The starting design was a 94-residue minibinder of four helices, lying against a mostly helical surface of its target, a histidine kinase from Flavobacterium.

The target sequence, possibly a single domain of the protein: MAILKEGNNSKAKYFDSLKVNTIPLISWGLSATFQAEIKGIVSDTHRISNLAHGKKWKNADWDFRNKLEKKIILITDTKLNIVFASHNMHKMNGYLENEVLGKTPKMFQGKETSVHTSSEIREAIALKKPFVKQVLNYKKNGELYYCNIEGFPIFNKKGDLVNFIAFEEAA

The starting binder: SKEKEERKEILKKRREEGKDAVEAIKSLDIEYVDDWLIEFLEIVAELMKSANLEEYAKNEELDEEDKKIVKKMIEYQKEYEKLLEELKEKKKAQ

The binder's second helix ran along the site. At one end, W36 and the adjacent loop residue D34 met the target's R65. In the middle, binder F40, I43 and V44 gathered around target F34. At the other end, binder M48 and A51 joined side chains from the other three helices around target W28. The first helix lay alongside, reaching target L25, A32 and Q35.

All structures and binding effects here came from computation, not experiment. Each variant was made from the parent, meaning the best design up to that point, and every replacement was in the binder.

The first variant combined E9→K, at a first-helix position with no lasting target contact, and V44→I, where the valine lay against target F34 and Q35. With both made, predicted recognition of the target was essentially unaltered, and the parent was kept. K9 made no lasting contact either, and I44 kept the valine's partners, although the hydrogen bond from binder Y80 to target Q35 disappeared. There seemed to be room for an extra methyl group, but little reward.

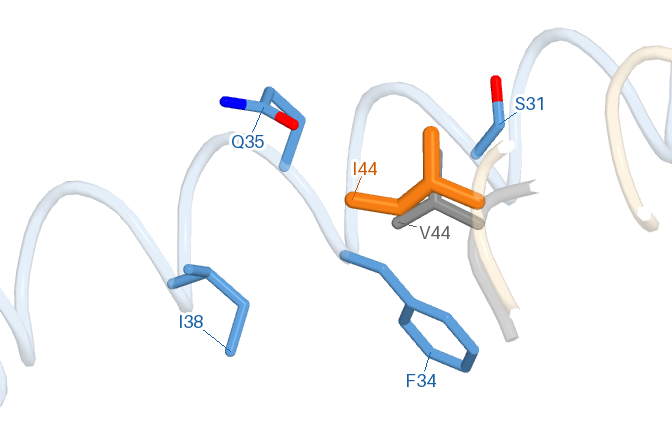
V44→I beside target S31, F34, Q35 and I38, with the old side chain in gray, the new one in orange and target residues in blue. In every panel, a dashed line is a polar contact in that particular model; the text counts only contacts that most of the models share.

V44→S put a small polar side chain in place of the same valine against target F34 and Q35. The computed verdict was worse binding. The serine still touched Q35 and formed a backbone hydrogen bond with target S31, but no longer reached F34. The polar contact probably could not repay the loss of nonpolar packing against that ring.

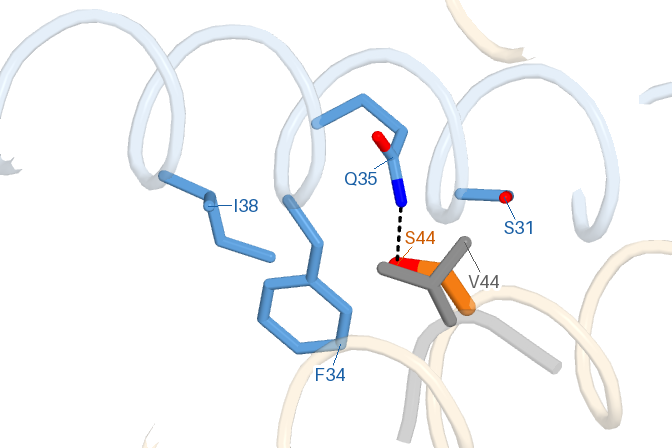
V44→S with target S31, F34, Q35 and I38.

Next, V44→I, beside target F34 and Q35, was paired with M48→R, a helical turn along, where the methionine rested on target W28. Once both were made, the modelled interaction was severely undermined. R48 stayed on W28 and hydrogen-bonded to target S31 and Q35, but I44 lacked the F34 contact, and binder A21 and Y80 both let go of Q35. Burying a charge in this snug region was a plausible cost, even with new hydrogen bonds to offset it.

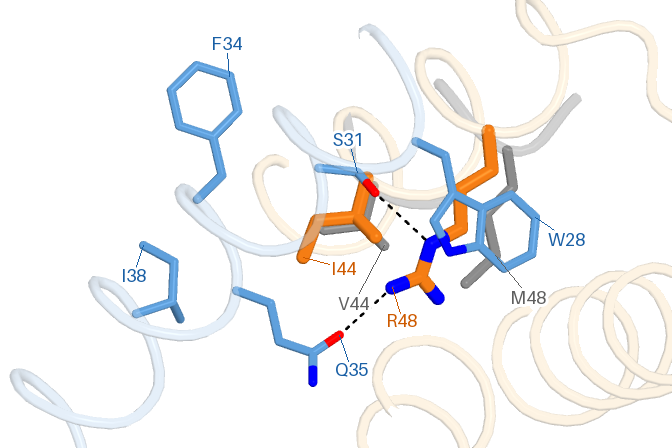
V44→I and M48→R with target W28, S31, F34, Q35 and I38.

V44→I was then made alone, enlarging the side chain that faced target F34 and Q35. This binder was predicted to be on par with the parent, which stayed. Both contacts survived, while binder R7 picked up target N21 and binder W36 picked up target I38. Since isoleucine was harmless by itself, the preceding loss pointed to the arginine at position 48, alone or in combination.

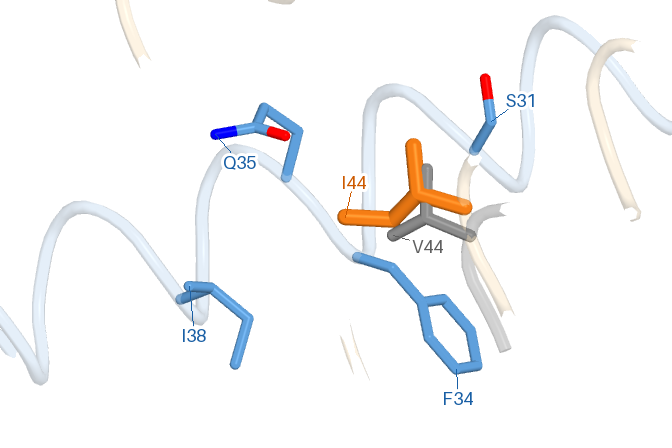
V44→I with target S31, F34, Q35 and I38.

Another variant joined E17→N with W36→F. In the first helix, E17 had leaned on target A32; in the second, W36 had covered target I41, R65 and E69 and hydrogen-bonded to E69. The predicted consequence was greatly weakened binding. The binder could not be placed reliably, so there were no new contacts to read. Phenylalanine lacks the indole hydrogen-bond donor and asparagine lacks the negative charge, and either loss could have mattered.

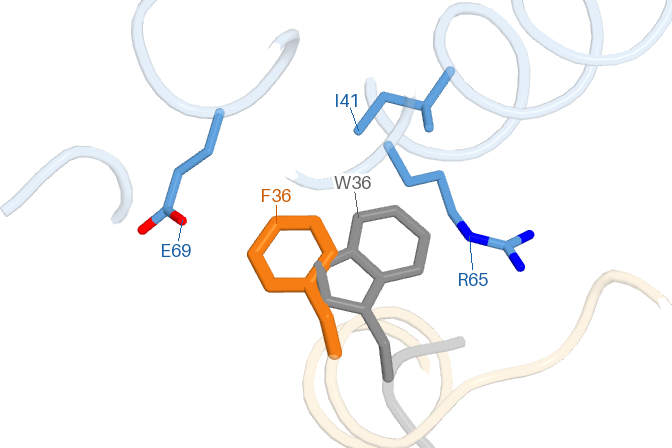
W36→F with target I41, R65 and E69.

I43→T changed a second-helix isoleucine that touched target F34. When it was introduced, computed binding held steady, and the parent was retained. Threonine still met the ring, though binder Y56 slipped off target N21. Being branched like isoleucine and keeping a methyl group, threonine apparently supplied as much surface as this position needed.

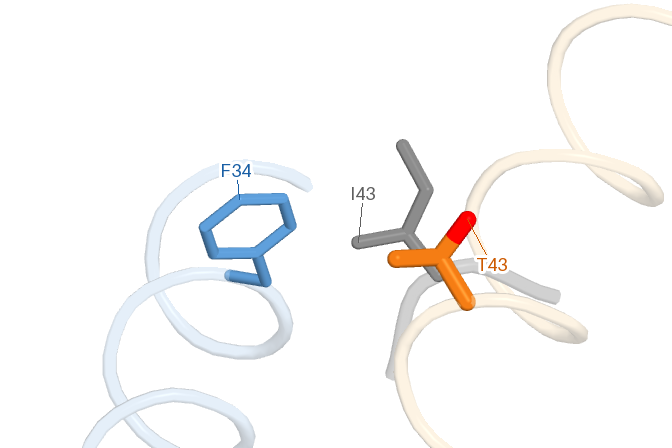
I43→T with target F34.

D34→S, in the loop before the second helix, replaced an aspartate that formed a salt bridge with target R65. With serine there, recognition of the target was predicted to deteriorate. The short, neutral side chain only grazed R65, so the missing charge pair was the likely reason.

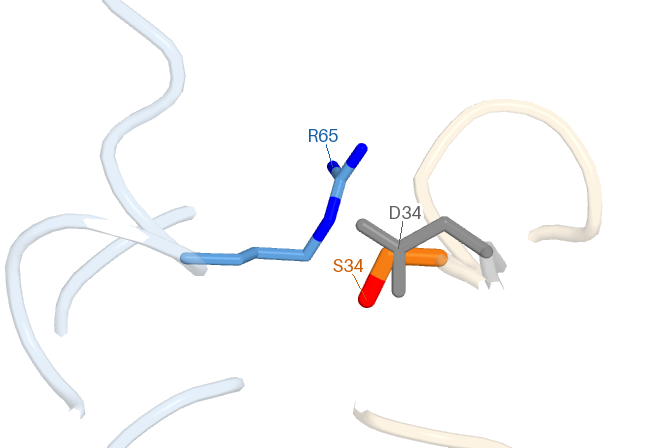
D34→S with target R65, the parent superimposed on the variant's pose.

M48→G removed the side chain that lay on target W28. The verdict from the calculation was much worse binding, and no trustworthy arrangement of the complex emerged. Glycine would both uncover part of the tryptophan and make the helix less stable. Together with the arginine variant, this suggested that position 48 needed a substantial nonpolar side chain.

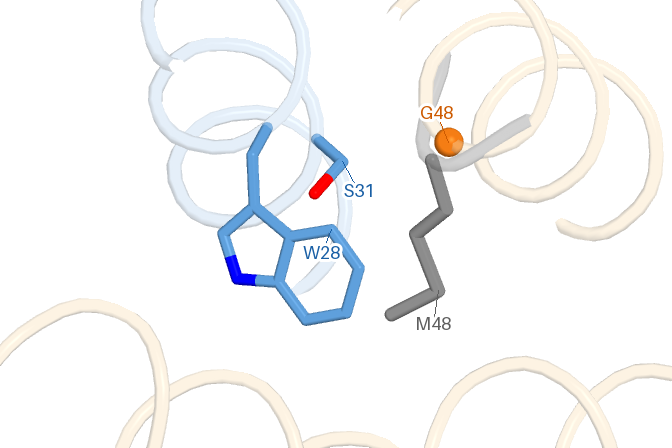
M48→G with target W28 and S31, the variant superimposed on the parent's pose.

I10→T altered a first-helix residue that only brushed target T22 and L25. Once it was made, the predicted interaction was preserved, and the parent remained. The threonine settled against L25, but this position at the rim seemed to count for little with either side chain.

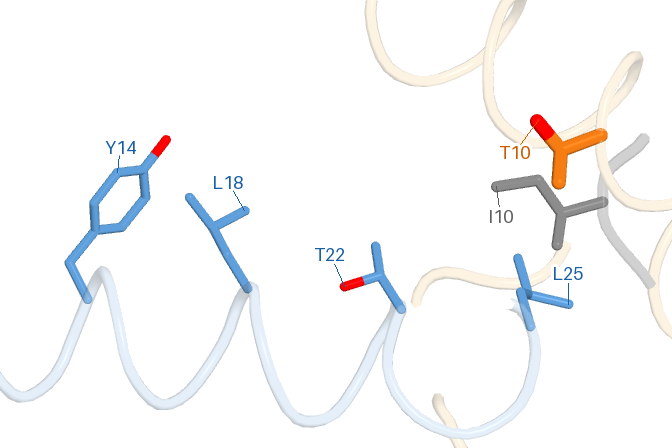
I10→T with target Y14, L18, T22 and L25.

E17→K reversed the charge of the glutamate resting on target A32. This binder was expected to be far looser than the parent, and its position on the target could not be established with confidence. A contact with alanine hardly explained so large an effect. Repulsion from the target's nearby K13 was one possibility, and the earlier variant carrying E17→N had also given up the negative charge, though alongside another replacement.

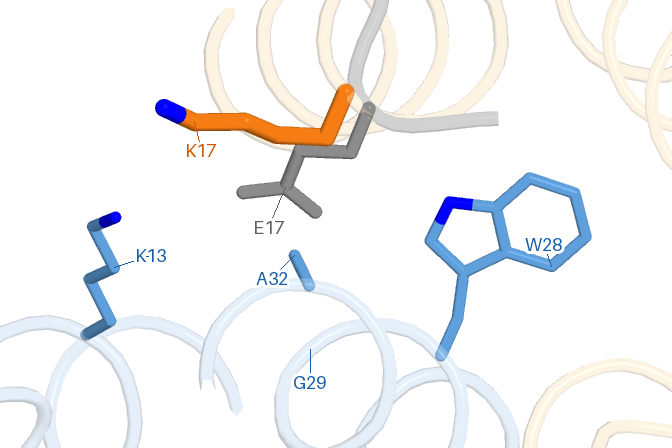
E17→K with target K13, W28, G29 and A32.

L41→M and N59→E came together. L41, in the second helix, had skimmed target Q35 and I38, and N59, in a loop, had just reached target N21. The consequence was stronger predicted binding, and this variant became the parent. M41 only grazed I38 and E59 held no steady contact, but the whole binder shifted. Its W36 and L37 now met target I38 and its F40 met target E37, while its Y32 left target H46 and its E61 lost a hydrogen bond to target N21. The gain may have come from this reseating of the second helix, and neither replacement could be credited alone.

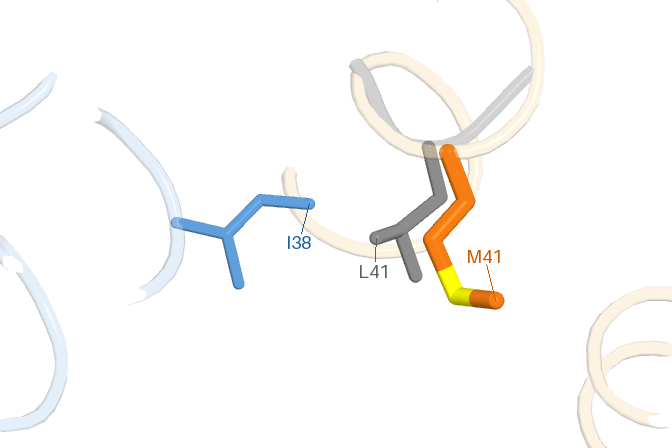
L41→M with target I38, the preceding binder superimposed on the variant's pose.

On that parent, A24→W put a large aromatic ring where a first-helix alanine had touched target K39. When it was introduced, modelled binding improved, and it was carried forward. The tryptophan spread across target Q35, I38, K39 and V42. Binder Y32 gained a backbone hydrogen bond with target R65, and binder W36 a hydrogen bond to target E69. Meanwhile binder L28 came off V42, and binder W36 and L37 came off I38. The indole probably covered this stretch of target helix better than those residues had.

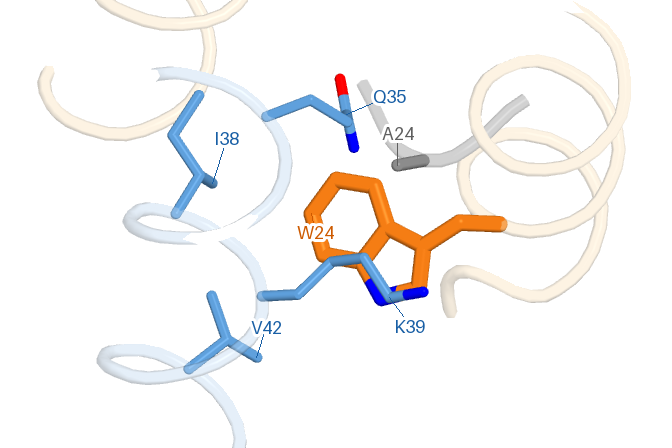
A24→W with target Q35, I38, K39 and V42.

V44→I was tried in this new setting, where the valine still faced target F34 and Q35. Recognition was predicted to continue much as before, so the valine stayed. Isoleucine held the same partners, and small changes elsewhere seemed to cancel: binder L11 and W36 gained packing, while binder I10 and R14 lost touch with target P24 and binder A21 with target Q35.

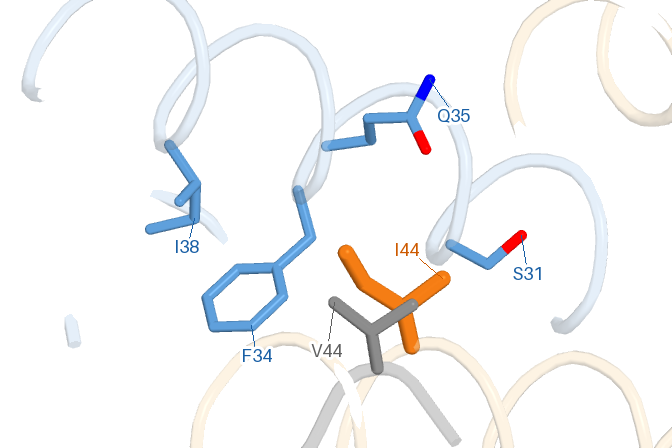
V44→I with target S31, F34, Q35 and I38.

F40→R exchanged a second-helix phenylalanine, which in this parent lay against target I38, for a long, positively charged side chain. The computed verdict was improved binding, and the variant became the parent. R40 kept I38, added target F34 and formed a salt bridge with target E69. Arginine likely suited this boundary between nonpolar and charged surface, since its aliphatic stem could pack while its tip reached an acidic partner.

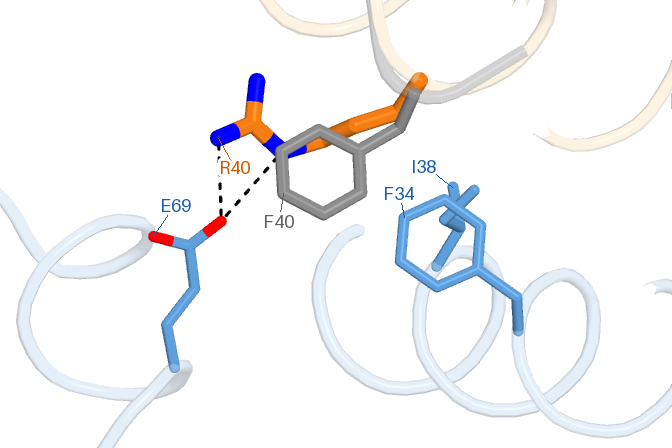
F40→R with target F34, I38 and E69.

With R40 now a turn away in the binder, V44→I again replaced the valine against target F34 and Q35. Once it was made, the modelled interaction remained about as strong as the parent's, and it was not adopted. Both contacts persisted and binder W36 gained target I38, but binder A21 and Y80 lost Q35. The extra bulk appeared merely to trade one set of neighboring contacts for another.

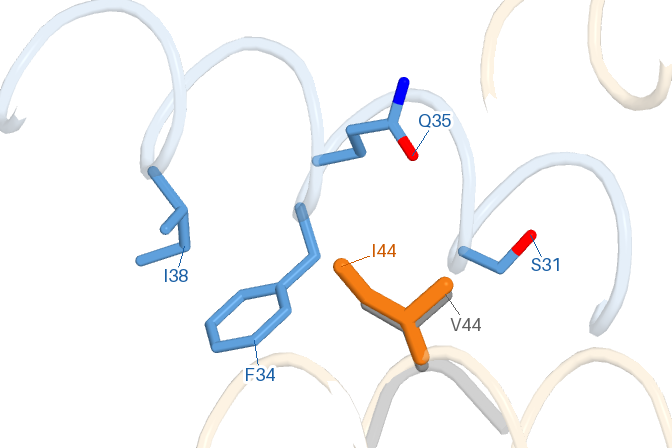
V44→I with target S31, F34, Q35 and I38.

R14→F replaced a first-helix arginine that hydrogen-bonded to the backbone of target P24 and L25, lay over target W28 and G29, and made a backbone hydrogen bond with W28. The predicted affinity was level with that of the parent, which was kept. Phenylalanine preserved the W28 and G29 interactions and rested on L25, but could not make the bonds to the target loop. Binder I10, L53 and M73 also lost contact with that loop. Aromatic packing may have made up the difference.

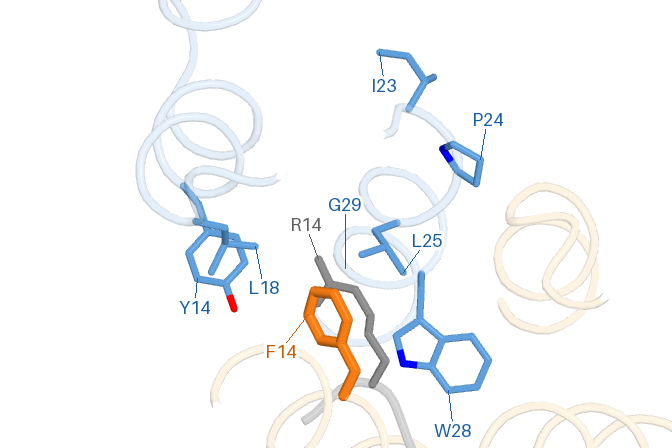
R14→F with target residues including P24, L25, W28 and G29.

Y32→E put an acid in place of a loop tyrosine that leaned on target H46. The expected consequence was preserved binding, and the parent stood. Glutamate made only glancing contact with H46, while binder I10 and R14 lost target P24 and binder L53 lost target L25. These contacts at the edges of the site apparently contributed little.

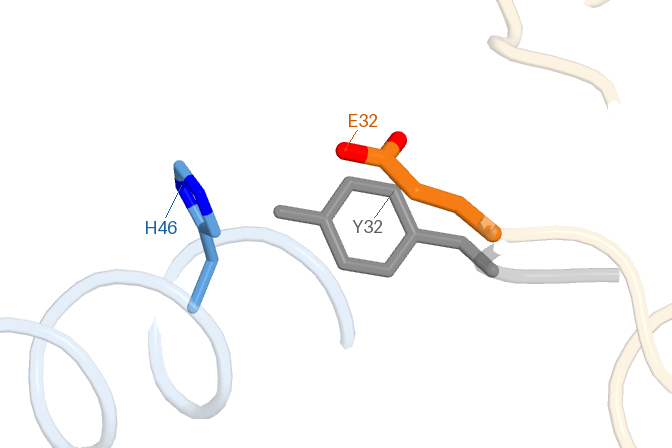
Y32→E with target H46.

The best design overall carried A24→W, F40→R, L41→M and N59→E. It was predicted to bind far better than the starting design, with a confidently modelled interface.

Its sequence: SKEKEERKEILKKRREEGKDAVEWIKSLDIEYVDDWLIERMEIVAELMKSANLEEYAKEEELDEEDKKIVKKMIEYQKEYEKLLEELKEKKKAQ

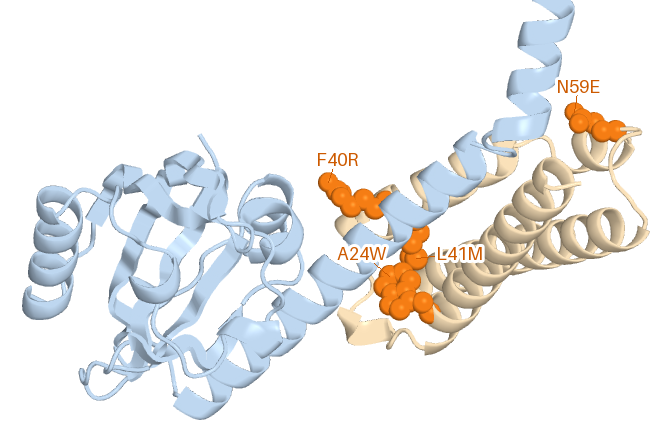
The whole final complex, with the target in pale blue, the binder in pale orange and the side chains that differ from the start as orange spheres.

For this target, the predictions favored a binder that covered target W28, F34 and I38 with nonpolar surface and met the charges beside them with opposite ones. On the binder, that meant methionine at 48, valine or equally isoleucine at 44, and tryptophan rather than alanine at 24. It also meant aspartate at 34 for target R65 and arginine at 40 for target E69. Binder E17 was worth keeping, although its contacts did not show why. Binder M41 and E59 were supported only as a pair, and the case for binder W36 rested on its contacts and on a variant that also changed position 17.

Binder positions 9, 10, 14, 32 and 43 accepted the replacements tried, even where hydrogen bonds were lost. What the predictions disfavored was shrinking position 44 to serine, removing the acid at 34, placing a positive charge at 17, and putting glycine, or probably arginine, at 48 against the target's W28.